Student: What surface of phosphoribosyl-AMP cyclohydrolase does this minibinder cover? Here are the sequences.

Target: MTHPVITAARFNEAGLIPAIAQQHDTGEVLMMAWMNAESIAESLSTGQVCYFSRSRGKLWRKGESSGHVQRLVEMRLDCDGDTLLLLVEQTGPACHTGAHNCFFRRVTKDGLEEIA

Starting binder: GKVFKFEIFESEDHVFFPFYVRPKGSSVWDAYVPTFPKEDVSDEEIEYLARKFFKIMKKEFSR

A model of the two together, with the target as the first chain:
Amino acid sequence: MTHPVITAARFNEAGLIPAIAQQHDTGEVLMMAWMNAESIAESLSTGQVCYFSRSRGKLWRKGESSGHVQRLVEMRLDCDGDTLLLLVEQTGPACHTGAHNCFFRRVTKDGLEEIA
Amino acid sequence: GKVFKFEIFESEDHVFFPFYVRPKGSSVWDAYVPTFPKEDVSDEEIEYLARKFFKIMKKEFSR
């Protein structure tokens, strides 16, 4: 059976929809990538985020080789149906010492902060 | 309310979508710089993706 989100989603002509990954607890915006129907279905069934690599023509399971996986906490479809927001728990020892947090640098009027 | 700014940058390997937000009346901006692999997007798609991204982010950060 096809999950209702896949039926409701408005894929582009290549069968793709953009997805935004956001860290569920901090609100940090992590990345964007394409998803297709298969990668959405796999993400929902496994609980680990899977994207679609357009350049390689195949599924891309985030962190499969590095160990920095994105556990899917919640998937939201935009009200226009053309964009996914993925609330995730991204894990990885390299992002933060045991806290599993990744921070992007902030730009303030007073200074520069690290850009991820 | 909140005030938003956004930019688009390209490097050799990635497209960056810097997104800045501050509470109205504050002088301190929070910034988030997500990326999209450049090999997965065409030049024509960058503006489309930016528009979708910033629409969602304005909604999420207005709560």

Tutor: It covers a largely hydrophobic patch including the target's Ile20, Val29, Met32 and Trp34, bordered by polar residues such as Arg54, Ser55, Arg76 and Asp82. Structures and outcomes alike are computed, with binding effects predicted from modelled interfaces rather than measured.

Student: The binder's helix residue Glu60 forms a salt bridge with the target's Arg76 and touches Leu85. What does glutamate 60 to tryptophan do?

Tutor: It comes out far behind the starting design in the prediction, with no reliable binding pose. The bulky, uncharged ring may fit poorly beside Arg76.

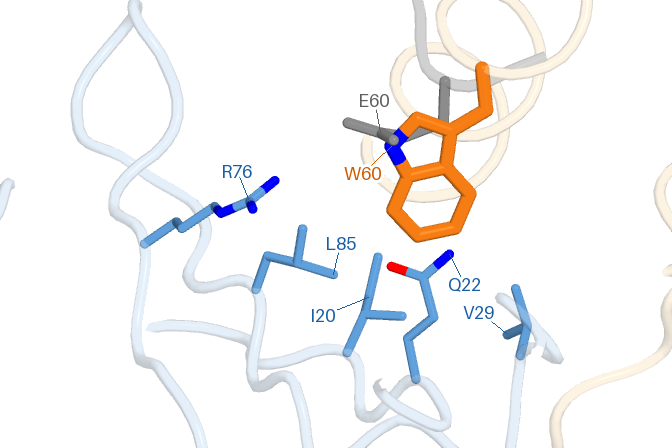
Glutamate 60 to tryptophan near the target's Arg76 and Leu85, with the old side chain gray, the new one orange and target residues blue. Dashes in these pictures mark polar contacts in a single prediction; a bond that most other predictions lack is treated as absent in the text.

Student: What about tyrosine 32 to phenylalanine, in a binder strand lying against the target's Glu28 and Val29?

Tutor: It is predicted to be neutral, so the tyrosine stays. Phenylalanine keeps both contacts and adds the target's Phe104, suggesting that the hydroxyl contributes little.

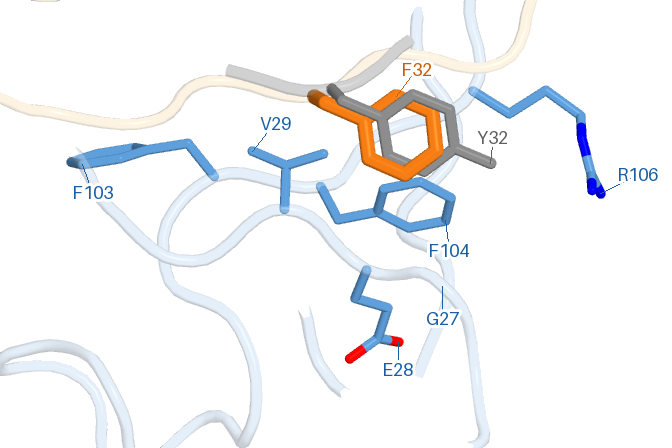
Tyrosine 32 to phenylalanine, with the target's Glu28, Val29 and Phe104.

Student: And lysine 52 to glutamine? This helix lysine makes a salt bridge with the target's Asp82.

Tutor: That is expected to help, and the variant becomes the best design so far. Gln52 hydrogen-bonds to the target's Asp82 and Thr83, although the binder's Asp40 stops packing against Trp34. An amide can both donate and accept hydrogen bonds, which may suit this spot better than a flexible positive charge.

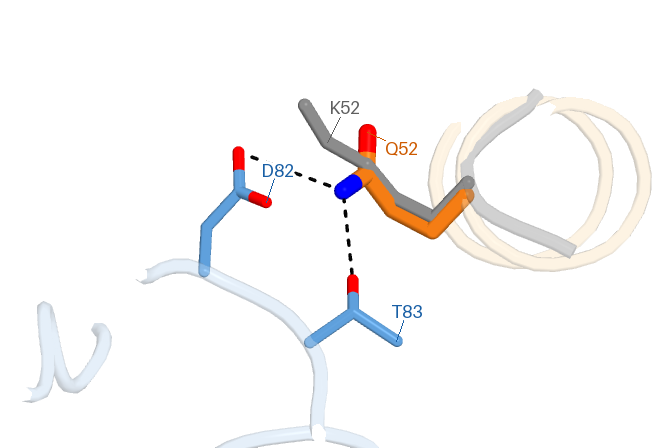
Lysine 52 to glutamine beside the target's Asp82 and Thr83.

Student: Suppose we combine phenylalanine 36 to proline with glutamate 39 to lysine. The strand residue Phe36 rests on the target's Met32, Ala33 and Trp34, while Glu39, in a loop, hydrogen-bonds to Ser55.

Tutor: The pair underperforms badly in silico and yields no dependable pose. Proline removes the aromatic ring and could distort the strand, while lysine reverses a charge. Either might be responsible.

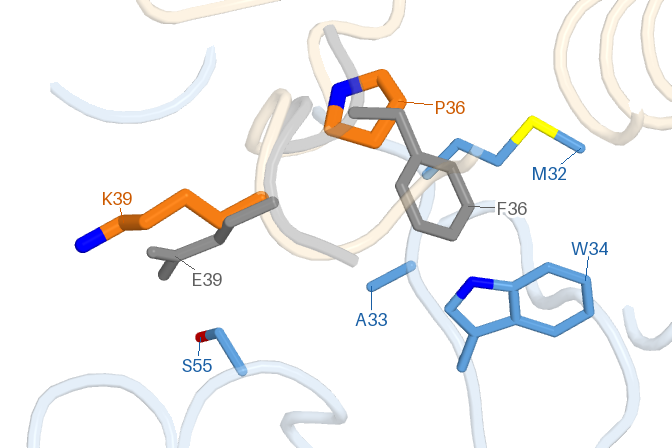
Phenylalanine 36 to proline and glutamate 39 to lysine, with the target's Met32, Trp34 and Ser55.

Student: The binder's strand residue Thr35 shares a backbone hydrogen bond with the target's Met32. How does threonine 35 to lysine fare?

Tutor: It comes out level in the prediction and is not kept. Lys35 only grazes the target's Met31 and Met32, without that bond, while the binder's Tyr48 gains contact with Pro18. These changes may offset each other.

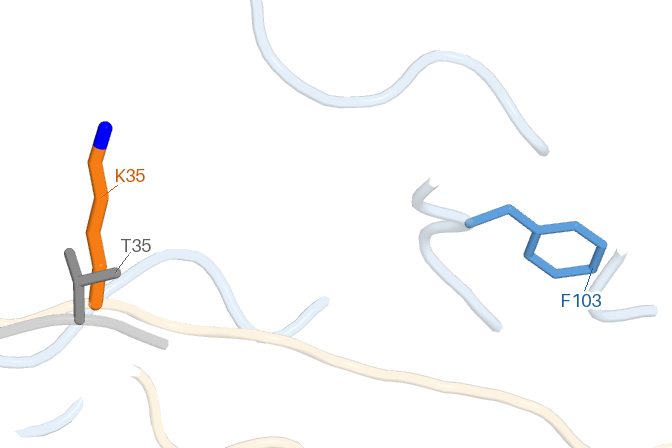
Threonine 35 to lysine, with the target's Phe103.

Student: What of tyrosine 20 to valine, where a binder strand touches the target's Val107?

Tutor: The prediction is essentially unchanged, and Tyr20 remains. Valine makes no lasting target contact. Among other changes, the binder's Asp30 loses its salt bridge to Arg106, and its Pro37 meets the target's Trp60. The Val107 contact appears dispensable.

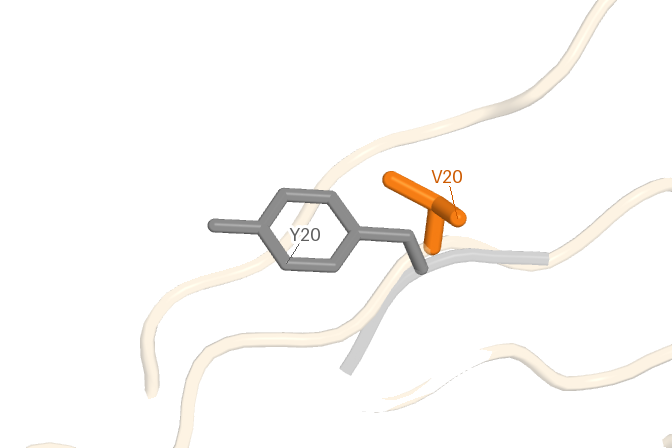
Tyrosine 20 to valine, with the old binder laid onto the new pose and no target residue close enough to draw.

Student: Consider phenylalanine 36 to tryptophan with aspartate 40 to threonine. Phe36 lies on the target's Met32, Ala33 and Trp34, and the loop residue Asp40 hydrogen-bonds to Trp34, Arg54 and Ser55.

Tutor: Together they are predicted to be strongly deleterious, and no convincing pose emerges. Tryptophan could be too large, or threonine could disrupt the hydrogen bonds made by the carboxylate. This variant cannot separate the two.

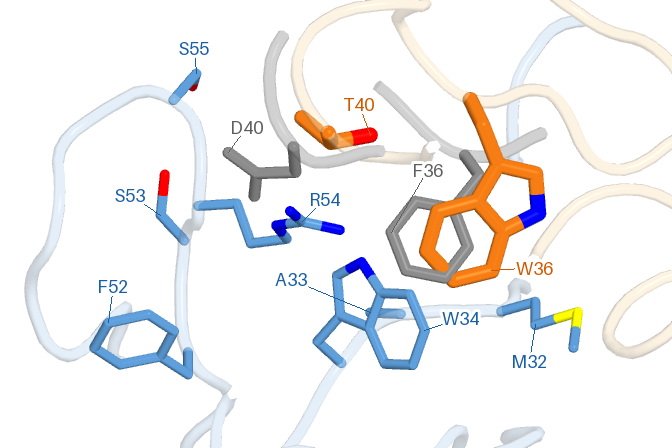
Phenylalanine 36 to tryptophan and aspartate 40 to threonine, with the target's Met32, Trp34, Arg54 and Ser55.

Student: The binder's strand residue Pro37 only brushes the target's Met32. What happens with proline 37 to glutamate?

Tutor: It is superior by the score and is carried forward. Yet Glu37 has no persistent target contact, and the binder's Asp30 loses its salt bridge to Arg106. The contacts do not explain the gain, though replacing proline might ease strain in the strand.

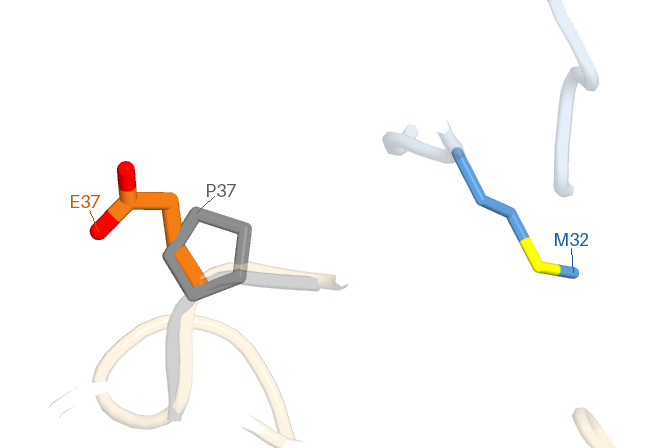
Proline 37 to glutamate near the target's Met32.

Student: Take phenylalanine 17 to methionine, valine 33 to isoleucine, proline 34 to valine and glutamate 45 to valine. In the binder's loops, Phe17 touches the target's Met32, Val33 grazes Phe103, and Pro34 meets Val29 and Met31. From the helix, Glu45 contacts Trp34 and pairs with Arg54.

Tutor: This set is expected to hurt severely, leaving no trustworthy pose. It removes an aromatic ring, a rigid proline and a salt bridge at once, so no single cause can be assigned.

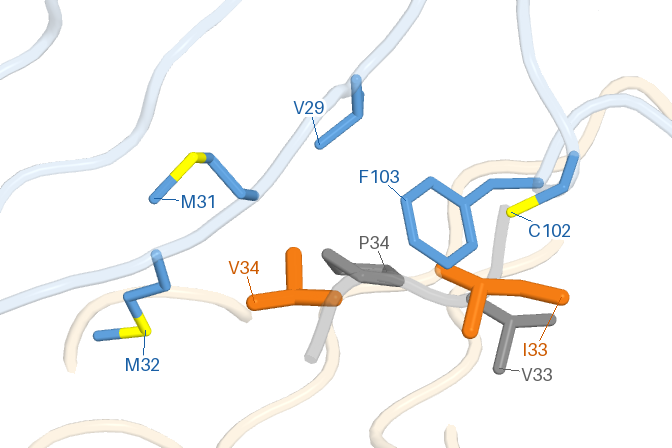
Proline 34 to valine and valine 33 to isoleucine, laid onto the earlier design's pose, with the target's Val29, Met31 and Phe103.

Student: How about tyrosine 32 to lysine, lysine 38 to arginine, aspartate 40 to glutamate and isoleucine 56 to valine? Tyr32 now touches the target's Glu28, Val29 and Phe104, and the loop residue Lys38 has no regular partner. Asp40 bonds to Trp34, Arg54 and Ser55, while the helix residue Ile56 meets Ile20, Asp78, Thr83 and Leu85.

Tutor: The variant outperforms the best design so far in silico, and all four substitutions stay. Glu40 keeps those hydrogen bonds and adds one to the target's Ser53. Lys32 retains only Val29, Val56 loses Leu85, and Arg38 finds no steady partner. The longer reach of glutamate is a plausible benefit, but it is not isolated here.

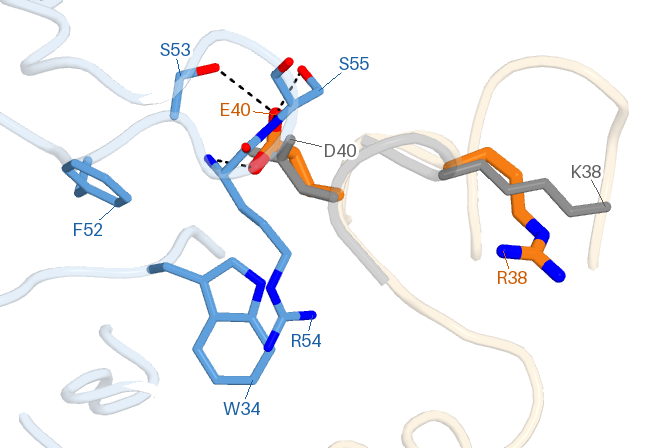
Aspartate 40 to glutamate and lysine 38 to arginine, with the target's Trp34, Ser53, Arg54 and Ser55.

Student: What if glutamate 37 to aspartate accompanies glutamate 60 to aspartate? Glu37 has no stable contact, whereas Glu60 pairs with the target's Arg76 and touches Leu85.

Tutor: They are predicted to make little difference, so both glutamates remain. Asp37 still lacks a partner, and Asp60 trades the old contacts for a hydrogen bond to the target's Gln22. The Arg76 salt bridge thus seems replaceable, so its loss alone probably does not explain the tryptophan result.

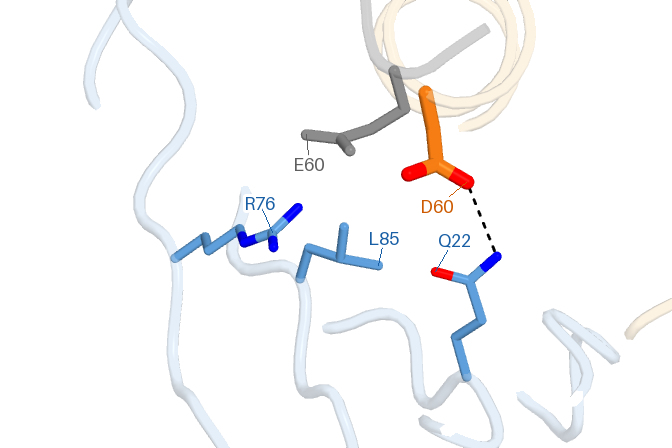
Glutamate 60 to aspartate, with the target's Gln22, Arg76 and Leu85.

Student: Now take phenylalanine 17 to alanine, lysine 32 to arginine, glutamate 45 to leucine and phenylalanine 53 to tyrosine. Phe17 touches the target's Met32, Lys32 touches Val29, and Glu45 meets Trp34 and Arg54. The helix residue Phe53 sits on Ile20, Val29 and Met32.

Tutor: That variant is far inferior by the score, with no credible pose. Burying a hydroxyl among hydrophobic side chains could be costly. However, binder positions 17 and 45 also change in an earlier variant that loses its pose, so they are suspects too.

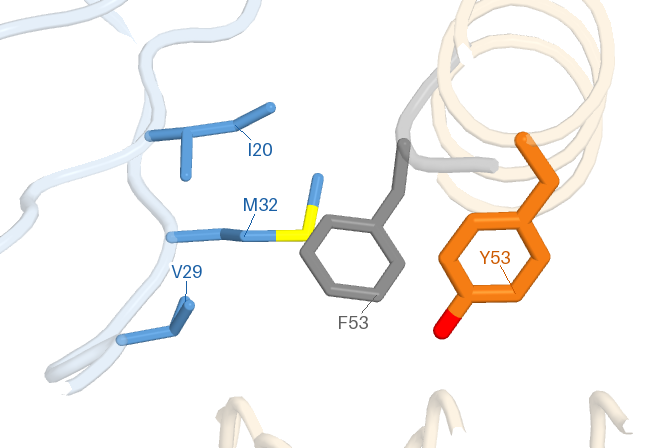
Phenylalanine 53 to tyrosine, laid onto the earlier design's pose, with the target's Ile20, Val29 and Met32.

Student: Within the helix, what about glutamate 45 to aspartate, glutamine 52 to lysine, phenylalanine 53 to isoleucine and glutamate 60 to arginine? On the target, Glu45 contacts Trp34 and Arg54; Gln52 meets Pro18, Asp82 and Thr83; Phe53 covers Ile20, Val29 and Met32; and Glu60 meets Arg76 and Leu85.

Tutor: They come out behind in the prediction and are set aside. The pose shifts, with Asp45 keeping its contacts and Lys52 pairing with Asp82 again. Ile53 reaches only Met32, and Arg60 bonds to Gln22 but puts positive charge near Arg76. Thinner packing, repulsion and undoing the glutamine substitution could all contribute.

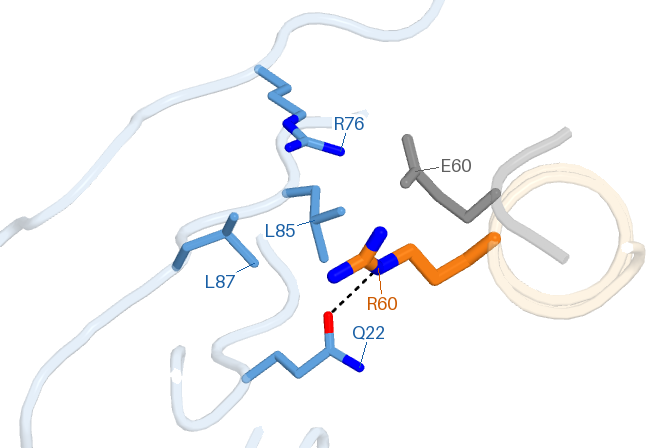
Glutamate 60 to arginine, with the target's Gln22, Arg76 and Leu85.

Student: What does phenylalanine 36 to methionine do alone, where the ring rests on the target's Met32, Ala33 and Trp34?

Tutor: It is expected to hurt, so Phe36 stays. Methionine touches the same residues, so the contacts give no clear reason. A flat, rigid ring may fill the space better than a flexible chain.

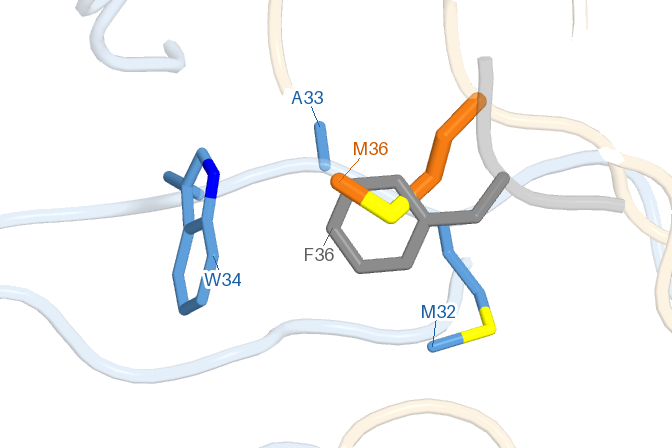
Phenylalanine 36 to methionine, with the target's Met32, Ala33 and Trp34.

Student: And lysine 32 to leucine with threonine 35 to lysine? Lys32 touches the target's Val29, and Thr35 has its backbone bond to Met32.

Tutor: This pair is predicted to be beneficial and becomes the best design so far. Leu32 contacts Val29 and Phe104, and Lys35 keeps the backbone bond. The pose shifts, bringing the binder's Val28 against Arg106 and Thr108 and restoring the salt bridge from Asp30 to Arg106. Leucine suits hydrophobic neighbors and may be the larger contributor, since Lys35 alone is neutral in an earlier design, but the two could act together.

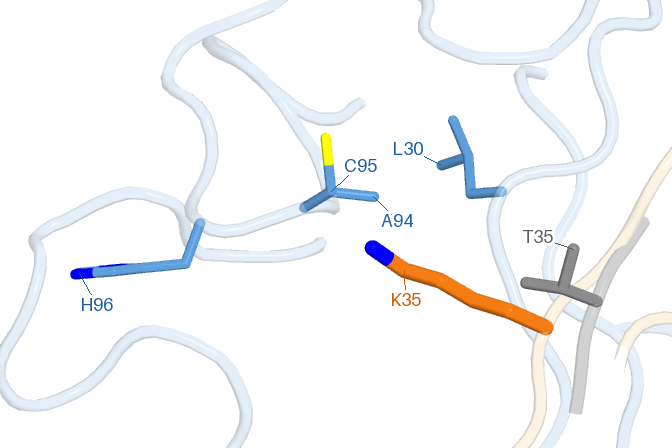
Threonine 35 to lysine, with the target's Leu30, Ala94, Cys95 and His96.

Student: The binder's Glu39 hydrogen-bonds to the target's Ser55. How does glutamate 39 to serine compare?

Tutor: It performs about equally in silico and is not adopted. Ser39 only skims Ser55, and the binder's Val28 loses contact with Thr108. Neither interaction seems essential.

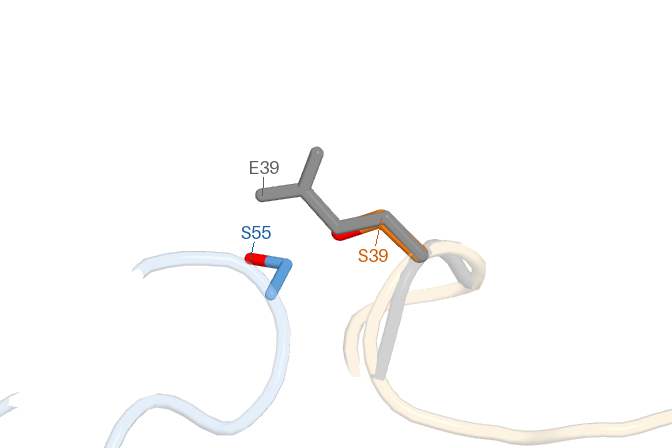
Glutamate 39 to serine beside the target's Ser55.

Student: Which design is best overall?

Tutor: The one carrying Leu32, Lys35, Glu37, Arg38, Glu40, Gln52 and Val56. It comes out far ahead of the start in the prediction, with a confidently modelled interface.

Its sequence: GKVFKFEIFESEDHVFFPFYVRPKGSSVWDALVPKFEREEVSDEEIEYLARQFFKVMKKEFSR

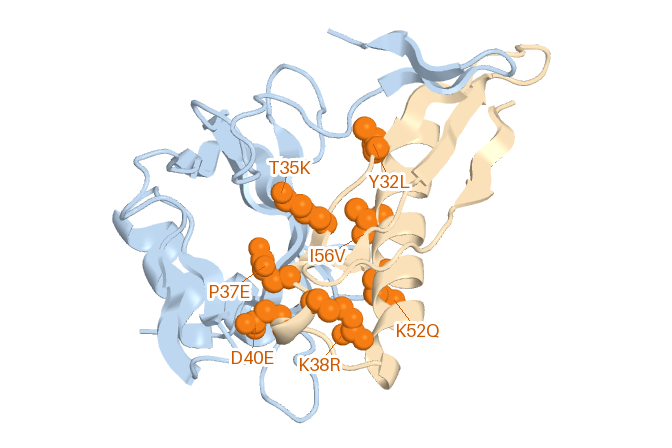
The whole final complex, with the target pale blue, the binder pale orange and side chains that differ from the start as orange spheres.

Student: So what does this target want from a binder?

Tutor: The predictions favor hydrophobic cover around the target's Met32, supplied by the binder's Phe17, Pro34, Phe36, Leu49 and Phe53, with Leu32 and Val56 extending the packing. Binder position 35 contributes through its backbone. At the polar rim, they favor glutamine at binder position 52 and retain acids at 40, 45 and 60, facing the target's Ser55, Arg54 and Arg76 respectively. Away from steady contact, glutamate is preferred to proline at 37.

The clearest things to avoid in the binder are tryptophan at 60 and methionine in place of Phe36. The predictions also caution against replacing Phe17 or Phe53, removing the acid at 40 or 45, or placing positive charge beside the target's Arg76, though that evidence comes only from combined substitutions.